# Fitting a helical minibinder to a PemK-like toxin

The target, a PemK-like addiction module toxin from Lactobacillaceae, poses a problem of mixed chemistry. Its strands and loops expose aromatic and aliphatic side chains beside arginines and lysines, so a binder must cover a greasy surface while accommodating the positive charges around it.

Target sequence: MRTNDLVSLYVSFVETNGGKSRPVLIRRVSEQKVEAFKITSQYEKKSAYIKQQYYPIQDWQSAGLKKPSWVDLGNIYRFPKAGLNFKEIGHLSKLDQNKISDFTLDLKSKRRGKGQKIIQQRSSKRKHKEFKNS

Starting minibinder, 70 residues: SNNLSPQEMSEFLYDLWYDMMGFLNREARSTIKEYGLGEDGERQVRAFFKKVRESFTAAIYKKKLSLLDD

Folding the sequences together gives this model.
Amino acid sequence: MRTNDLVSLYVSFVETNGGKSRPVLIRRVSEQKVEAFKITSQYEKKSAYIKQQYYPIQDWQSAGLKKPSWVDLGNIYRFPKAGLNFKEIGHLSKLDQNKISDFTLDLKSKRRGKGQKIIQQRSSKRKHKEFKNS
Amino acid sequence: SNNLSPQEMSEFLYDLWYDMMGFLNREARSTIKEYGLGEDGERQVRAFFKKVRESFTAAIYKKKLSLLDD
Repeated sequence: MRTNDLVSLYVSFVETNGGKSRPVLIRRVSEQKVEAFKITSQYEKKSAYIKQQYYPIQDWQSAGLKKPSWVDLGNIYRFPKAGLNFKEIGHLSKLDQNKISDFTLDLKSKRRGKGQKIIQQRSSKRKHKEFKNS
Repeated sequence: SNNLSPQEMSEFLYDLWYDMMGFLNREARSTIKEYGLGEDGERQVRAFFKKVRESFTAAIYKKKLSLLDD
């Protein structure tokens, strides 16, 4: 298991696979943990705000997925490496690796702009709070 | 209200798991020392704590995986 692998996660100690597919995109594997993004085909029901962080996988068939799928790039999940059970699905295409990089930068830029706007508003509110919080 | 988001719950469960593994390892060592256990007694205590760590890890995985469900 390595960065840009697609795997399905399951629990074997307490119960079998549970019958549910839980695909993830591996972001990082370290000595003690695995970091991964959620993969889902459930896009249409998400709010417009949440859809902004969902990346549409272009080469989902070559990556080993059975249907059009998205990566939730707004949330990263850490799992203990010890005892983690997984099944290989495939590997992300180079095209999607590059597009995810661009998508992530664009998403950070949009949220930094909101953060800068929020920071400026907080700076104004901080001045007003200091003025009012006497 | 002070509810945890799925992301916050996931982070909490990882941190809880990490702390619990450290705690259980320390308790196993402490028990072996406190009772002055020989090789067989040490093996018995370590085997018990291994089972406890495995059960807790499975419970953590079960909950964290449920956070991935739509």

The effect of each sequence change is inferred from a predicted interface, so structures and outcomes alike are computed, not measured. The binder meets the site with two helices and a terminal loop. Each round makes one or more replacements in the template, the best binder so far, and is judged against it.

## Round 1: position 7

Changing glutamine 7 to serine decreases predicted affinity. Gln7, on the first helix, rests against target Asn75 and hydrogen-bonds to the backbone of target Ile76. The variant has no reliable pose, but serine is plausibly too short to make that bond.

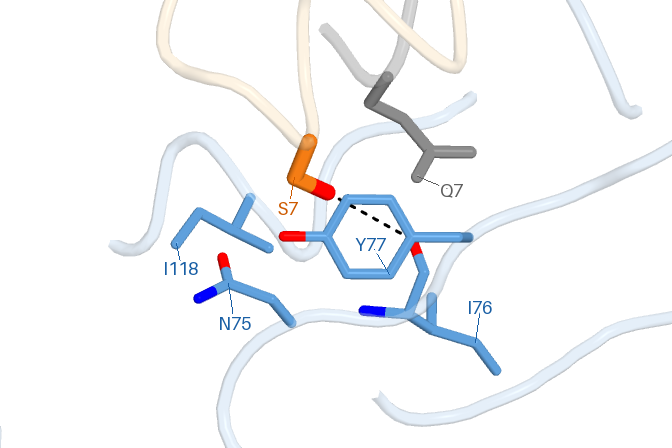
Glutamine 7 (gray) to serine (orange), with target Asn75, Ile76 and Tyr77 in blue. Only one of the repeated predictions is pictured each time, with dashes for its possible hydrogen bonds; some don't hold up in repeat predictions, and the text doesn't count them.

## Round 2: positions 10, 58 and 70

With serine 10 to alanine, alanine 58 to serine and aspartate 70 to lysine, predicted affinity decreases sharply. In the template, Ser10 touches target Tyr77 and Ala58 touches target Phe13, while Asp70 forms salt bridges with target Lys38 and Lys46. Charge repulsion at position 70 is a likely cause, though the variant cannot be placed with confidence and no replacement is isolated.

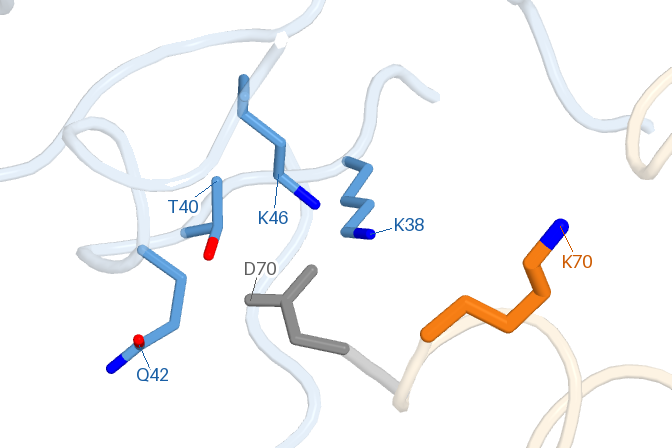
Aspartate 70 to lysine, laid onto the template's pose near target Lys38, Thr40, Gln42 and Lys46.

## Round 3: position 65

Leucine 65 to phenylalanine brings a large decrease in predicted affinity. From the second helix, Leu65 nestles among target Leu9, Tyr10, Val11, Arg22 and Phe79, and its backbone hydrogen-bonds to that arginine. A rigid ring may suit this spot less well than leucine, although no dependable pose shows how.

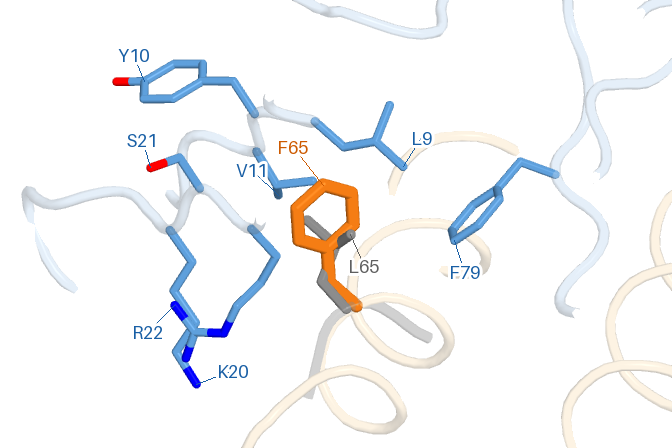
Leucine 65 to phenylalanine among target Leu9, Tyr10, Val11, Arg22 and Phe79.

## Round 4: positions 14, 57 and 70

Tyrosine 14 to leucine, threonine 57 to methionine and aspartate 70 to histidine together decrease predicted affinity greatly. Tyr14 spans target Lys33, Arg78, Phe79 and Pro80, whereas Thr57 only grazes target Ala82. Losing the broad ring and the terminal acidic side chain could both matter, but the new contacts are uncertain.

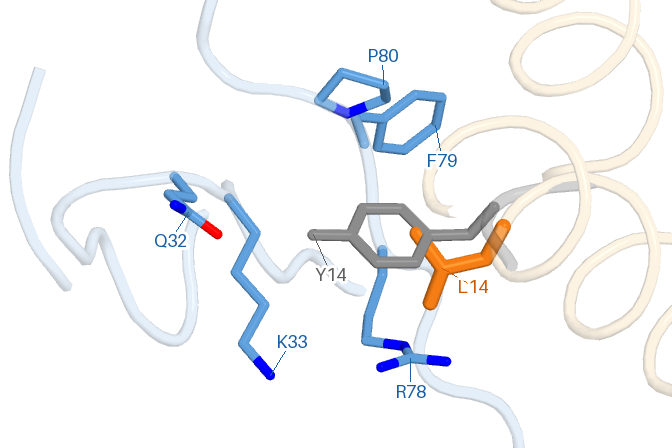
Tyrosine 14 to leucine, laid onto the template's pose beside target Lys33, Arg78, Phe79 and Pro80.

## Round 5: positions 11, 15 and 54

The replacements are glutamate 11 to tyrosine, aspartate 15 to glutamate and glutamate 54 to phenylalanine, and predicted affinity decreases steeply. Glu11 and Asp15 both form salt bridges with target Arg78, while Glu54 has no lasting partner. Removing one acid and lengthening the other may disrupt this pairing, though no convincing complex emerges to confirm it.

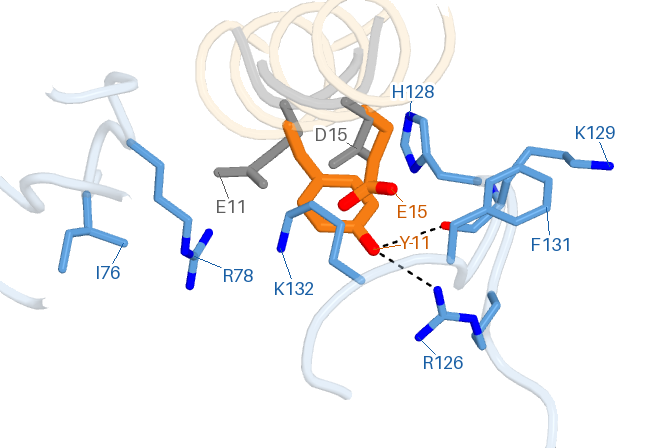
Glutamate 11 to tyrosine and aspartate 15 to glutamate, with target residues including Ile76 and Arg78.

## Round 6: position 55

Serine 55 to valine leaves predicted affinity essentially unchanged. Neither side chain makes a persistent target contact from this part of the second helix, which probably explains the indifference. The template keeps serine.

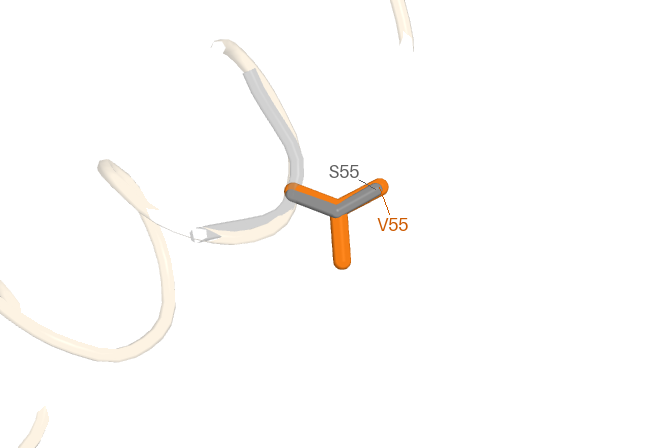
Serine 55 to valine, with the old binder laid onto the new pose and no target residue close enough to draw.

## Round 7: position 61

After changing tyrosine 61 to alanine, predicted affinity holds about steady. Tyr61 lies against target Val11, Phe79 and Leu84, and alanine trades the Phe79 contact for Gly83. Binder Lys64, Leu65 and Leu68 gain contacts with target Pro80, Leu84 and Lys38 respectively, perhaps offsetting the missing ring. The starting design remains the template.

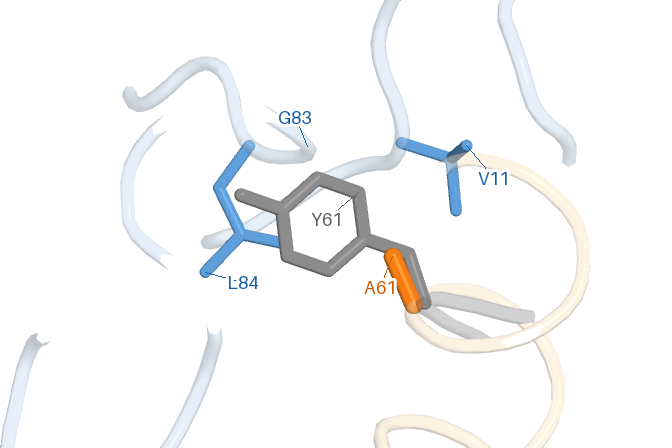
Tyrosine 61 to alanine, with the old binder laid onto the new pose near target Val11, Gly83 and Leu84.

## Round 8: positions 11, 65 and 68

Combining glutamate 11 to valine, leucine 65 to valine and leucine 68 to tyrosine decreases predicted affinity. This removes an acid paired with target Arg78, shortens a well-surrounded side chain and enlarges one that meets target Tyr77. Valine also favors helices less than the residues it replaces. Without a trustworthy pose, each remains only a possible cause.

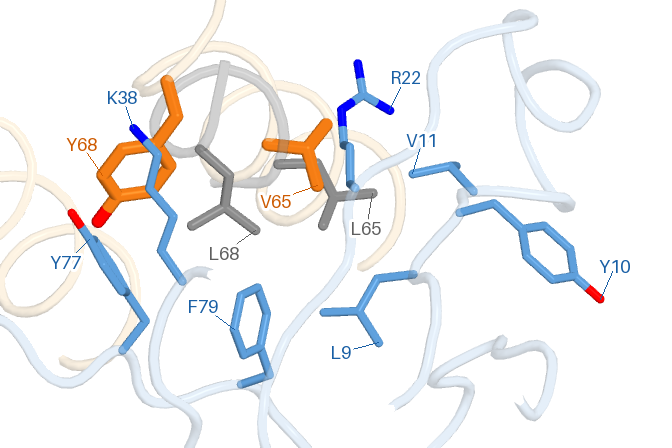
Leucine 65 to valine and leucine 68 to tyrosine, laid onto the template's pose near target Leu9, Arg22, Tyr77 and Phe79.

## Round 9: positions 17, 57 and 68

Tryptophan 17 to isoleucine, threonine 57 to methionine and leucine 68 to valine produce a large decrease in predicted affinity. Trp17 covers target Pro80 and Leu68 meets target Tyr77, while Thr57 is marginal to the interface. The smaller residues at 17 and 68 may fall short of those partners, but the variant's placement is unresolved.

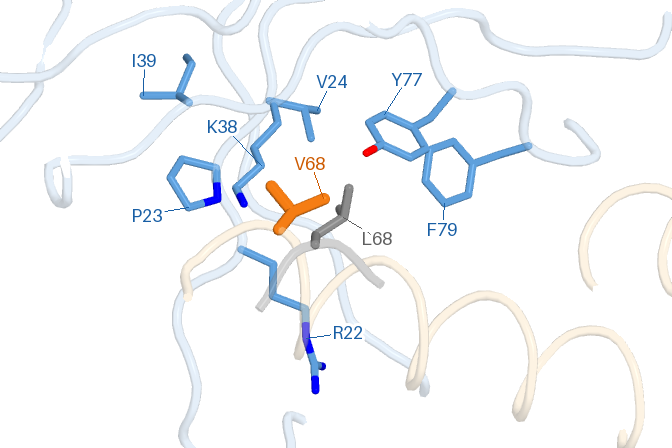
Leucine 68 to valine, laid onto the template's pose near target Arg22, Lys38, Tyr77 and Phe79.

## Round 10: position 61

Changing tyrosine 61 to leucine increases predicted affinity greatly. Leucine retains the contacts with target Val11, Phe79 and Leu84 and adds Pro80 and Gly83. A medium-sized aliphatic group seems to fit this largely nonpolar patch better than bulky tyrosine or tiny alanine. The Leu61 variant becomes the template.

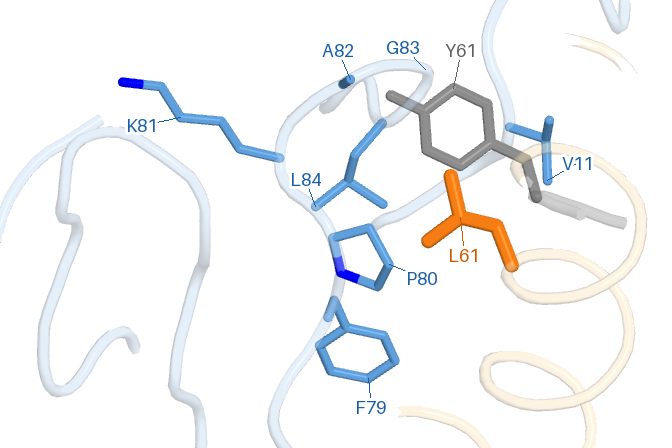
Tyrosine 61 to leucine among target Val11, Phe79, Pro80, Gly83 and Leu84.

## Round 11: position 10

With serine 10 to tyrosine, predicted affinity decreases sharply. The new ring keeps serine's contact with target Tyr77 and also reaches target Phe79, so the contacts alone do not explain the loss. Touching more of the target does not guarantee a better fit.

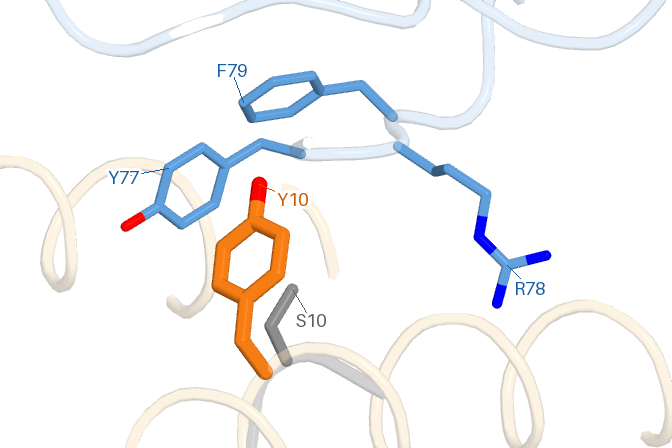
Serine 10 to tyrosine beside target Tyr77, Arg78 and Phe79.

## Round 12: position 17

Tryptophan 17 to isoleucine, this time alone, strongly decreases predicted affinity. The contact with target Pro80 disappears and the binder shifts, taking Gln7 away from target Asn75 and Ile76, and Ser10 away from target Tyr77. New contacts, including a salt bridge from Glu11 to target Lys33, apparently do not compensate. The ring on proline may help position the whole first helix.

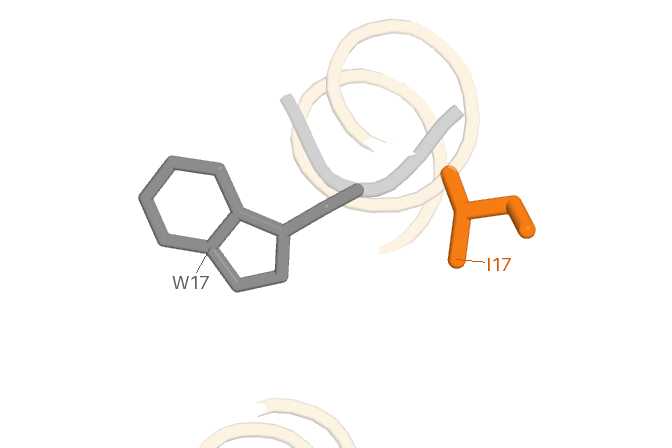
Tryptophan 17 to isoleucine, with the old binder laid onto the new pose and no target residue near enough to show.

## Round 13: positions 7, 65 and 69

Glutamine 7 to arginine, leucine 65 to valine and aspartate 69 to asparagine decrease predicted affinity by a wide margin. Neutral asparagine cannot reproduce the salt bridges from Asp69 to target Lys20 and Arg22, and the other replacements put the Gln7 hydrogen bond and Leu65 packing at risk. The modelled complex is too uncertain to show which gives way.

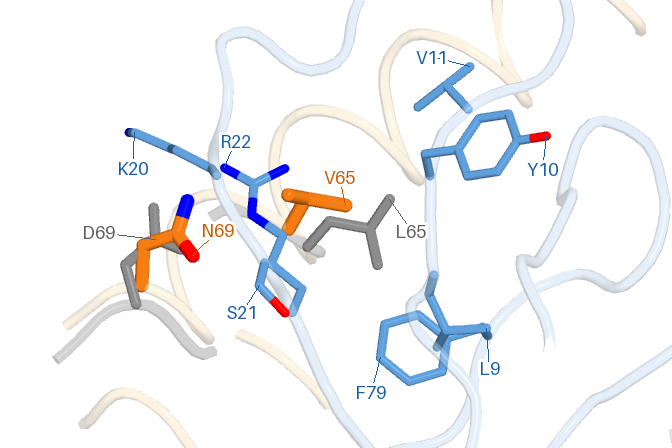
Leucine 65 to valine and aspartate 69 to asparagine, laid onto the template's pose near target Leu9, Lys20, Arg22 and Phe79.

## Round 14: positions 17, 18 and 61

With tryptophan 17 to tyrosine, tyrosine 18 to proline and leucine 61 to isoleucine, predicted affinity stays about level. Tyr17 still covers target Pro80, consistent with a preference for an aromatic ring. Pro18 gives up contacts with target Lys129 and Phe131, and Ile61 retains only target Val11 and Pro80. The binder shifts, bringing Thr57 to target Phe13 and Leu68 to target Arg22, which may compensate. None of the three is carried forward.

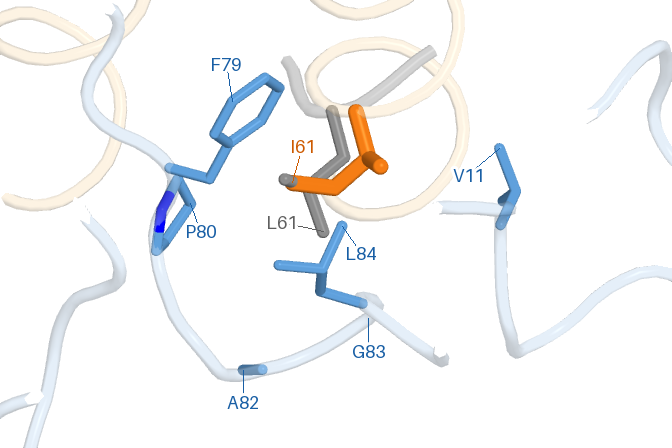
Leucine 61 to isoleucine near target Val11, Phe79, Pro80 and Leu84.

## Round 15: positions 18, 21 and 61

Tyrosine 18 to threonine, methionine 21 to isoleucine and leucine 61 to tyrosine lead to a decrease in predicted affinity. Positions 18 and 21 both release target Phe131. Tyr61 hydrogen-bonds to the target backbone at Pro80 and Ala82 but loses Val11, and in the shifted pose Leu65 no longer packs against target Arg22. The result agrees with the preference for leucine in round 10, though all three replacements may contribute.

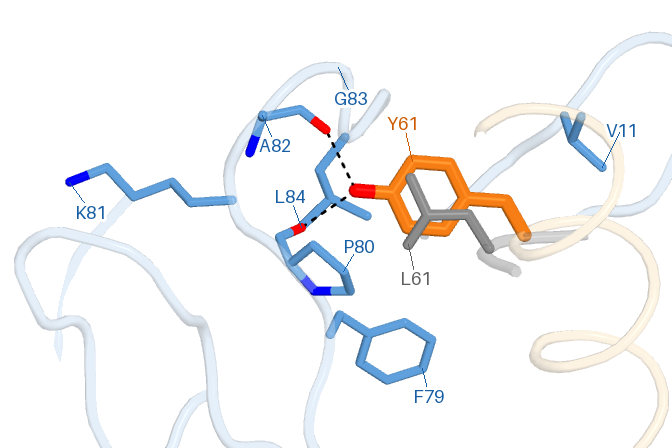
Leucine 61 to tyrosine near target Val11, Phe79, Pro80 and Ala82.

## Round 16: positions 18, 19 and 64

With tyrosine 18 to aspartate, aspartate 19 to alanine and lysine 64 to glutamine, predicted affinity increases sharply. Asp18 loses tyrosine's target contacts, and position 19 has no steady partner before or after. Gln64 keeps lysine's hydrogen bond to the target Arg78 backbone and its contact with Phe79, but drops Pro80.

These contacts do not explain the gain. Removing a positive charge near a basic surface may help, but no variant tests that alone. All three replacements enter the template.

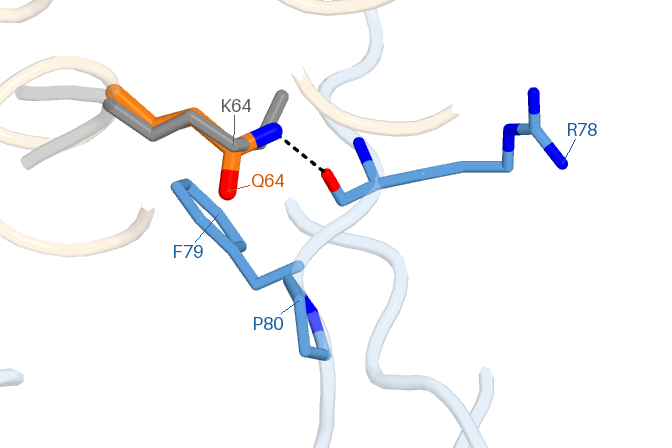
Lysine 64 to glutamine beside target Arg78, Phe79 and Pro80.

## Round 17: positions 14, 15 and 65

Changing tyrosine 14 to isoleucine, aspartate 15 to isoleucine and leucine 65 to phenylalanine decreases predicted affinity. Ile14 keeps tyrosine's partners, Phe65 adds target Val11 and Leu84, and Asp18 now pairs with target Lys33. However, position 15 loses its salt bridge to target Arg78, and Asp70 parts from target Lys38, Thr40 and Gln42. Phenylalanine can evidently be accommodated here, but the lost polar interactions may outweigh the gains.

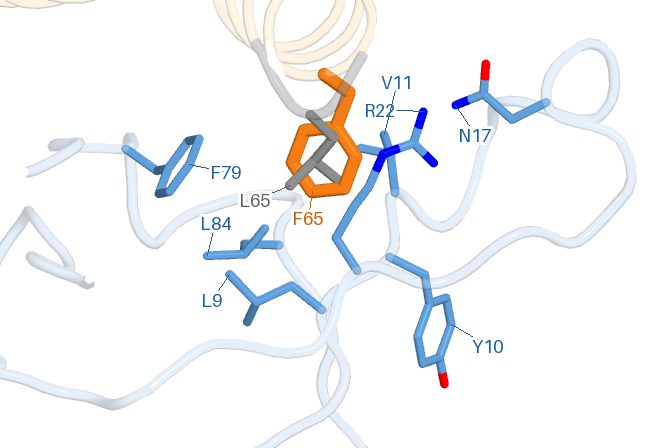
Leucine 65 to phenylalanine among target Leu9, Tyr10, Val11, Arg22, Phe79 and Leu84.

## What the predictions favor

The best design overall is the template from round 16: SNNLSPQEMSEFLYDLWDAMMGFLNREARSTIKEYGLGEDGERQVRAFFKKVRESFTAAILKKQLSLLDD

It differs from the start by Asp18, Ala19, Leu61 and Gln64, with far higher predicted affinity and a confidently modelled interface.

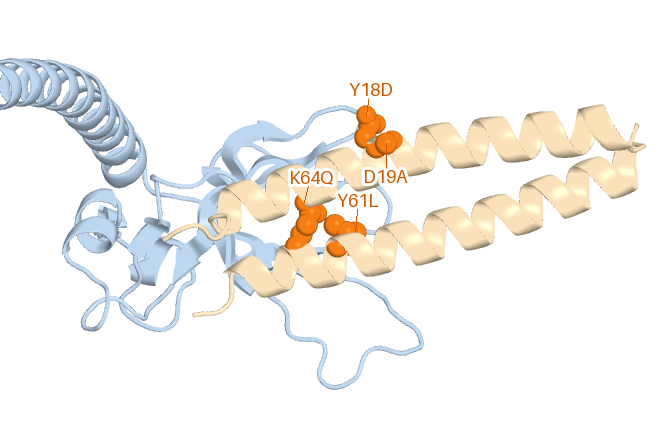
The final complex, with the target pale blue, the binder pale orange and side chains that differ from the start as orange spheres.

The predictions favor medium-sized aliphatic side chains on the binder's second helix, facing the nonpolar surface around target Phe79. Single replacements support leucine at both 61 and 65. On the first helix, they favor an aromatic ring at 17 over target Pro80, glutamine at 7 reaching the target backbone, and a small residue at 10.

Around this core, the preferred designs place acids opposite the target's positive charges: Glu11 and Asp15 at target Arg78, Asp69 at target Arg22, and Asp70 at target Lys38 and Lys46. Support for these acids, for packing by Tyr14 and Leu68, and for neutral Gln64 is less direct because it comes from combined replacements.

The predictions argue against bulky rings at binder positions 10, 61 and 65, against shortening Gln7 or removing the ring at 17, and, more tentatively, against neutralizing or reversing the paired acids.